The target was the Htaa protein of Saccharothrix, possibly a single domain of it.

Target sequence: MTVFSSTSAAPSAARLTAQPLAGHAGGDFRLSGEGYPAHGRVLFTFHGGQIGETTADAAGRFAGVPVRVPDSFGDSAPGTQFTIGATSGPIYAETTFVITR

Starting minibinder: QSLRERLARLQRRRYVARFVREARRTRTQREARRLYRRWLARVFREVDDDDDADRIGIALRKDVERVLDELAARAAA

Computed backbone of the complex, before any changes:
């Protein structure tokens, strides 16, 4: 299964996943990733708006980091897809999140 | 606000303006994403301060999302 994220072999083979992949504005979800710089600061965006950050571990991974869908997306039609991004320096990956209500 | 902060904002505005000009010429979402990745790498190569580079990167992400929305709307029309 292919999530909507930028996948490349090397040198920037970062991967980002969201769980759940769908929810409502103001709802919580969790982000996991790999292929980021070890100990690197990772900034998270939802449709280009910053929603949080974490620090990747020594293996370049992070798991289950809680974030929240911004309340401003409450007017989105159910089924609308938005991009979640995770960036550490020039290393970037993205995945798709579906607004349900 | 300090001189450093003002210069950082001007630097960010210059990167954003140049990126947006090129991004508006893209024809597909794949093309726009590729451009964003190139510009993100460029920012971190050229901008010395990591916090300044991060702020520019966030601004580029916001603008590429706007372009991606426009491209999706054109494809649906």
């Amino acid at each position: 299964m292919t999530v909507f994220s930028s996948t490349s072999a090397a040198p920037s083979a970062a991967r980002l996943t969201a769980q759940p992949l769908a929810g409502h504005a103001g709802g919580d979800f969790r982000l996991s990733g790999e292929g980021y710089p070890a100990h690197g600061r990772v900034l998270f965006t939802f449709h280009g708006g910053q929603i949080g950050e974490t620090t990747a571990d020594a293996a370049g991974r992070f798991a289950g980091v809680p974030v929240r869908v911004p309340d401003s997306f409450g007017d989105s039609a159910p089924g609308t897809q938005f991009t979640i991004g995770a960036t550490s320096g020039p290393i970037y990956a993205e995945t798709t999140f579906v607004i349900t209500r | 606000q300090s001189l450093r902060e003002r210069l950082a904002r001007l630097q960010r505005r210059r990167y954003v303006a140049r990126f947006v000009r090129e991004a508006r010429r893209t024809r597909t979402q794949r093309e726009a994403r590729r451009l964003y990745r190139r510009w993100l790498a460029r920012v971190f190569r050229e901008v010395d301060d990591d916090d300044d580079a991060d702020r520019i990167g966030i601004a580029l992400r916001k603008d590429v999302e706007r372009v991606l929305d426009e491209l999706a709307a054109r494809a649906a029309a």

All structures and outcomes here were computed, not measured in an assay.

## Mutant 1: R33N

Once R33N was introduced into the binder's second helix, the predicted interaction with the target strengthened. The arginine had packed against the target's E94 and formed a salt bridge with it, whereas the shorter, neutral asparagine made a hydrogen bond to the same glutamate. That exchange did not by itself explain the gain. The mutation was carried forward.

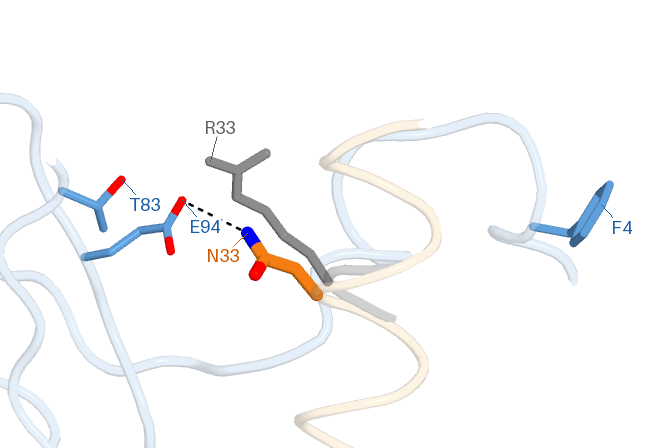
R33N near the target's F4, T83 and E94, with the old side chain in gray, the new one in orange and target residues in blue. The close-ups each come from a single predicted structure, whose polar contacts are dashed; a bond that most other predictions lack is treated as absent in the text.

## Mutant 2: R12L and F44H

With R12L and F44H in place, the binder was predicted to bind better than the best design so far, and both were kept. Position 12, in the first helix, had no stable target contact before or after. In the second helix, F44 had rested on the target's loop residues G89 and P90. Histidine preserved this packing and added a hydrogen bond to the G89 backbone, which a phenyl ring cannot supply. That bond was a plausible source of the gain, although the two mutations were not tested separately.

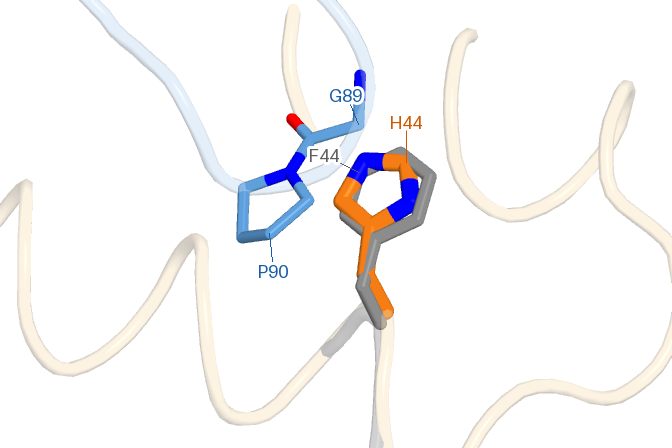
F44H beside the target's G89 and P90.

## Mutant 3: E65L

Given E65L, the mutant was expected to bind far less well than the best design so far, and it was discarded. E65, in the third helix, had lain against the target's loop residue H47 and hydrogen-bonded to it. The mutant could not be placed reliably on the target, leaving its contacts unknown. Leucine offers bulk but no side-chain hydrogen bonding, which suggested that H47 needed a polar partner.

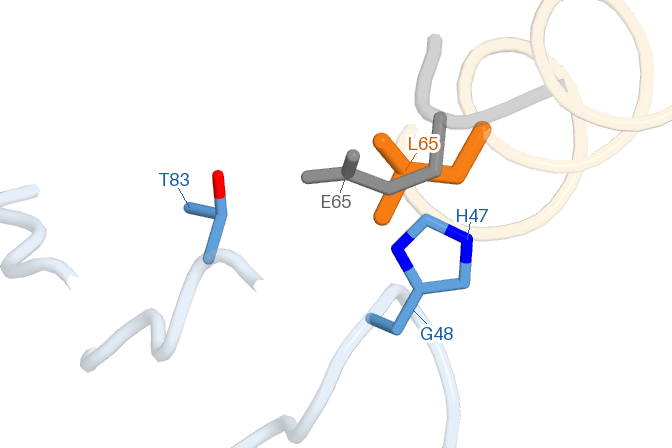
E65L with the target's H47, G48 and T83.

## Mutant 4: N33R and L35V

When the binder took on N33R and L35V, both in the second helix, the result was essentially no change in predicted binding. In the best design so far, N33 now only grazed the target's E94, and arginine restored the packing and salt bridge. Position 35 made no lasting contact in either form. Elsewhere, the binder's R61 gained packing on the target's T45, while its R37 lost a hydrogen bond to the backbone of the target's Y92. These changes may have offset one another. Neither mutation was retained.

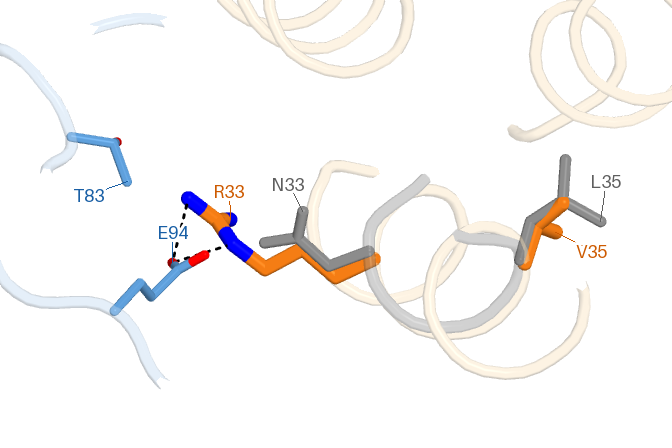
N33R and L35V with the target's T83 and E94.

## Mutant 5: V64A

Once V64A was made in the third helix, the modelled interaction grew stronger, and this mutant became the best design so far. Neither valine nor alanine engaged the target consistently, so the contacts offered no explanation. Alanine favors helices more than the branched valine does, and may have steadied the segment bearing the binder's R61 and E65.

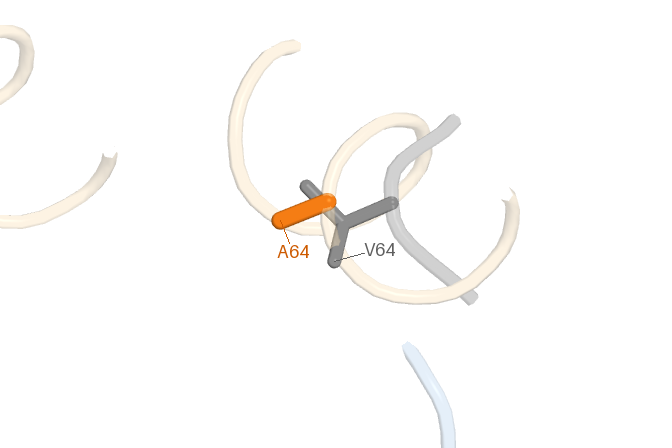
V64A, with no target residue near enough to be drawn.

## Mutant 6: K62L

With K62L in place, predicted binding was about the same as for the best design so far. The lysine, in the third helix, had only brushed the target's loop residue G48, whereas leucine packed against it. Glycine offers little surface for a hydrophobic side chain to bury, which may be why the closer contact brought no advantage. The lysine stayed.

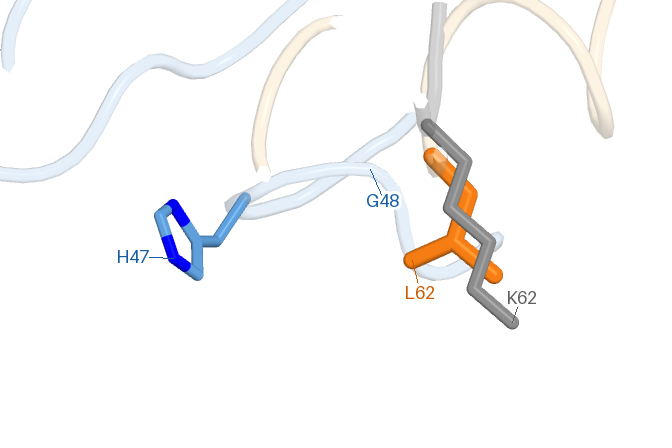
K62L near the target's H47 and G48.

## Mutant 7: R61E and D69E

Given R61E and D69E, both in the third helix, the mutant was expected to fall far short of the best design so far. R61 had packed against the target's strand residue Y92 and hydrogen-bonded to it, while D69 had hydrogen-bonded to the target's H47. No dependable complex emerged, and the pair was dropped. Shortening position 61 and reversing its charge near the target's E94 seemed the harsher change, but the longer acid at 69 could also have contributed.

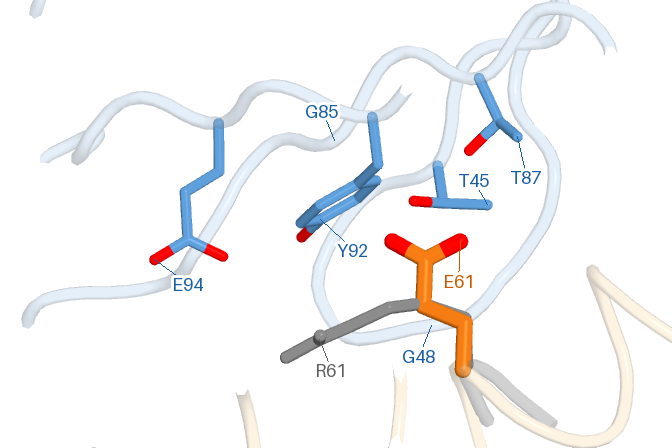
R61E, laid onto the earlier design's pose, among target residues including T45, Y92 and E94.

## Mutant 8: Y36H and R61L

When the binder took on Y36H and R61L, the result was a large predicted loss of binding, and neither was kept. Y36 in the second helix and R61 in the third had both leaned on the target's Y92. Histidine made the first ring smaller and more polar, while leucine removed the arginine's charge and hydrogen bonding. The mutant's placement was uncertain, but a disrupted fit around Y92, from either mutation or both, was a reasonable inference.

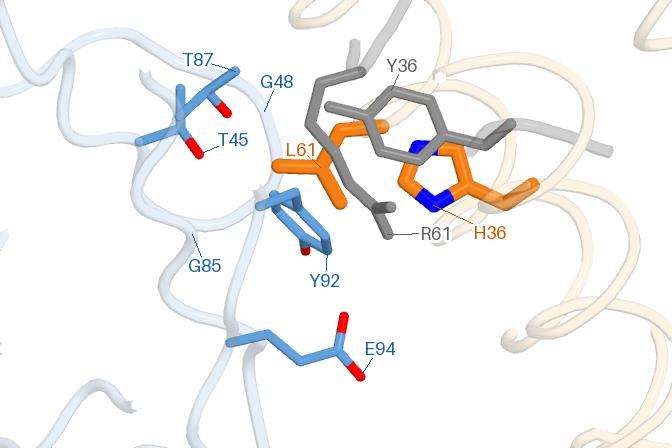
R61L and Y36H with target residues including T45, T87 and Y92.

## Mutant 9: D51E and K62N

Once D51E and K62N were introduced into the third helix, the predicted interaction persisted at about the same strength. D51 had formed a salt bridge with the target's R41, but glutamate, despite its equal charge, held no regular contact. Asparagine at 62 turned a glancing contact with the target's G48 into packing and a hydrogen bond to its backbone. The gain may have balanced the loss, or both may have mattered little. The best design so far was unchanged.

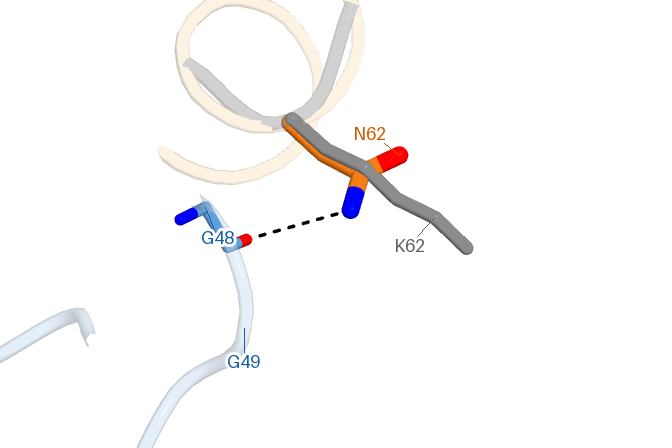
K62N beside the target's G48 and G49.

## Mutant 10: Y36L and E65S

With Y36L and E65S in place, the binder was predicted to bind far worse, and both were set aside. Leucine removed the aromatic ring that had met the target's Y92. Serine remained polar but was probably too short to reproduce the glutamate's hydrogen bond and packing with the target's H47. No convincing bound arrangement was found, and the loss could not be divided between the two sites.

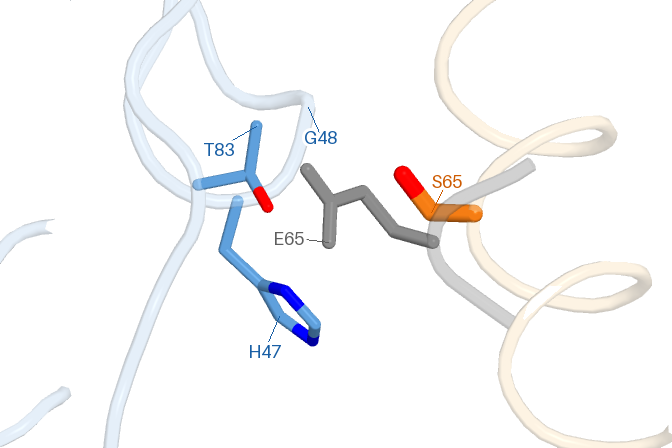
E65S with the target's H47, G48 and T83.

## Mutant 11: Y36I

Given Y36I alone, the mutant was expected to bind much more weakly than the best design so far, so the tyrosine stayed. Y36 had packed against the target's Y92, and with isoleucine the binder had no well-defined position on the target. This single mutation suggested that hydrophobicity was not enough at 36, where a branched aliphatic side chain probably lacked the reach and flat face of tyrosine.

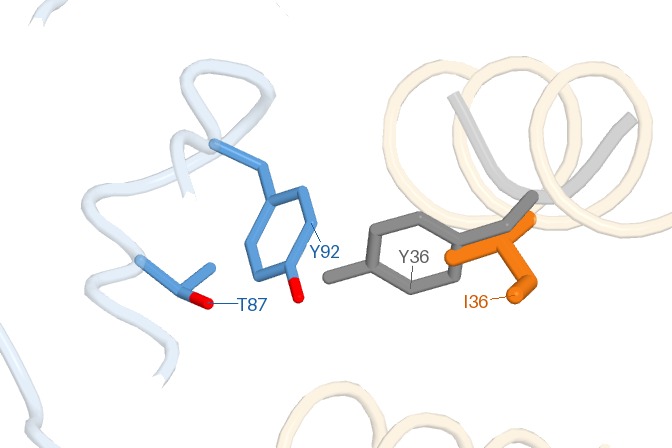
Y36I near the target's T87 and Y92.

## Mutant 12: H44F and R61Q

When the binder took on H44F and R61Q, computed binding fell sharply, and the pair was rejected. Phenylalanine could not make the histidine's hydrogen bond to the target's G89 backbone, and glutamine was shorter than the arginine that had engaged the target's Y92, as well as uncharged. The new contacts could not be assigned with confidence. Because earlier designs had docked with F44, suspicion fell more on R61Q, though it was not tested alone.

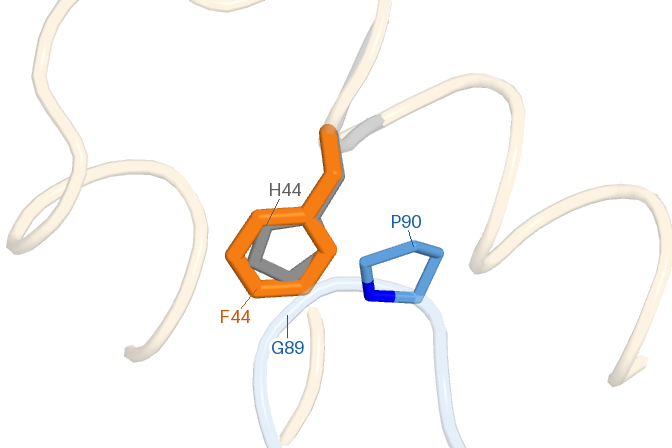
H44F, laid onto the earlier design's pose, beside the target's G89 and P90.

## Mutant 13: Y36L and R38W

Once Y36L and R38W were introduced into the second helix, the predicted interaction weakened greatly, and neither was adopted. Y36 had rested against the target's Y92, whereas R38 had no persistent partner on the target. The mutant gave no trustworthy complex. Loss of the tyrosine ring was the likelier cause, in line with Y36I, although an effect of the bulky tryptophan could not be excluded.

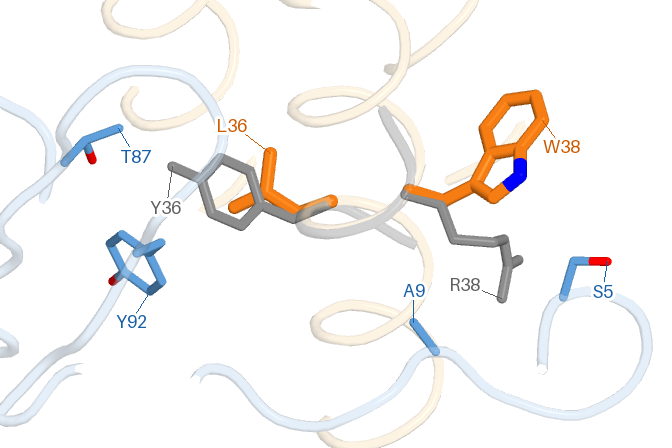
Y36L and R38W, laid onto the earlier design's pose, with the target's S5, A9, T87 and Y92.

## Mutant 14: R34V

With R34V in place, the binder was predicted to bind about as well as the best design so far. This second-helix position made no sustained contact as either arginine or valine, which probably explained why it tolerated a change of both charge and shape. The mutation was not carried forward.

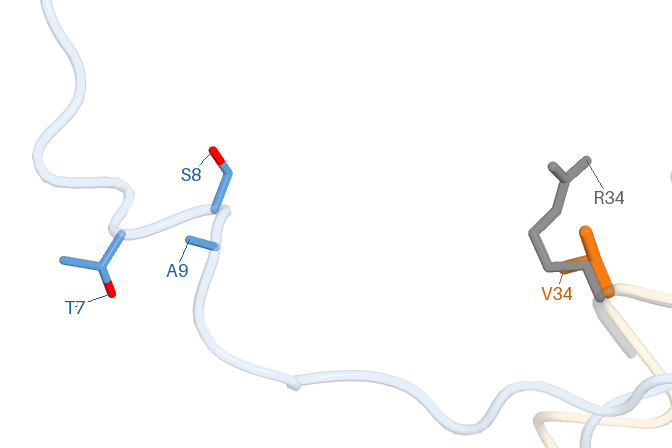
R34V with the target's T7, S8 and A9.

## Mutant 15: E65Y

Given E65Y, expected binding fell far below that of the best design so far, and the glutamate was retained. E65 had both touched and hydrogen-bonded to the target's H47, while the tyrosine mutant could not be docked with any certainty. Tyrosine can form hydrogen bonds, so that ability alone appeared insufficient. Together with the leucine and serine mutants, this pointed to a need for glutamate's charge, its particular reach, or both.

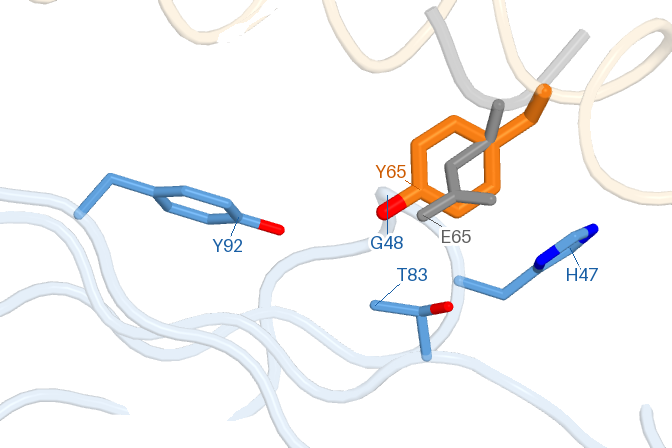
E65Y with the target's H47, G48, T83 and Y92.

## Mutant 16: H44W

When the binder took on H44W, the result was no appreciable change in predicted binding. Like histidine, tryptophan lay against the target's G89 and P90 and hydrogen-bonded to the G89 backbone. Both side chains carry a ring NH, suggesting that a donor on a flat ring mattered more to this loop than ring size. The histidine was kept.

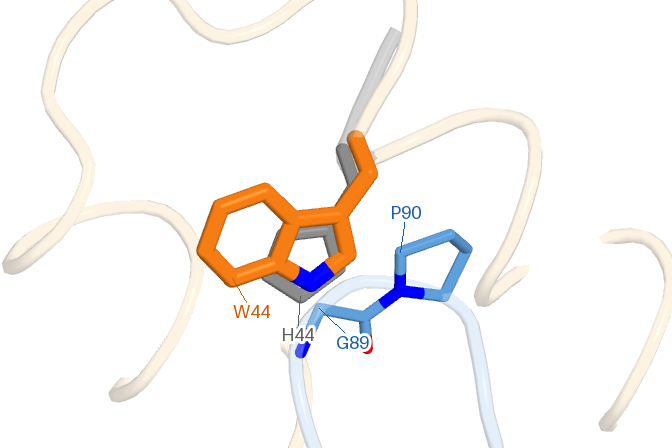
H44W beside the target's G89 and P90.

## The resulting design

The best design overall was mutant 5, which carried R12L, R33N, F44H and V64A. It was predicted to bind far better than the starting minibinder, and its interface was modelled with confidence.

Final sequence: QSLRERLARLQLRRYVARFVREARRTRTQREANRLYRRWLARVHREVDDDDDADRIGIALRKDAERVLDELAARAAA

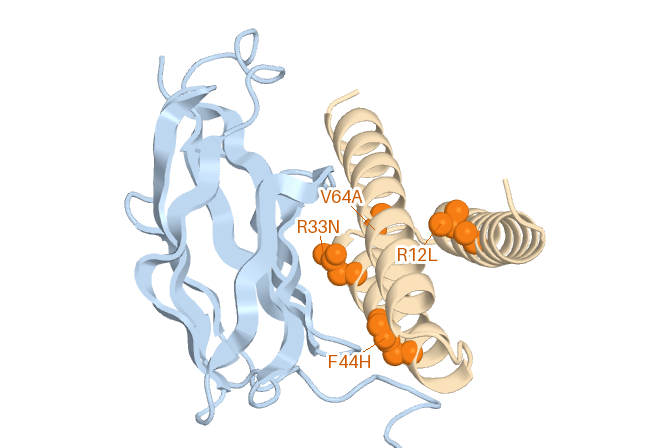
The whole final complex, with the target in pale blue, the binder in pale orange and the side chains that differ from the start as orange spheres.

## What the target favored

The predictions favored a binder whose second and third helices met at the target's Y92. The binder's Y36 packed against it, R61 added packing and a hydrogen bond, and R37 bonded to its backbone. The target's H47 was best served by glutamate at binder position 65, accompanied by D69. At the target's G89 and P90, the preference appeared to be for a ring with a hydrogen-bond donor at binder position 44, either histidine or tryptophan.

Around these sites, the binder's L40 covered the target's T87 and P90, its I58 and D54 lay on the target's L43, and its D51 and D54 paired with the target's R41. Of these, only D51 was varied, and loss of its salt bridge was tolerated alongside K62N. Alanine was favored over valine at binder position 64 without stable target contact, whereas the advantage of asparagine at 33 was not evident in every background.

The changes to avoid were at binder positions 36, 61 and 65, where every mutant tried suffered a large predicted loss. Single mutations supported this for Y36 and E65, while the evidence for R61 came only from pairs. Extra contact with the target's G48 brought no net predicted gain, so the predictions favored preserving the tyrosine, arginine and glutamate over simply enlarging the interface.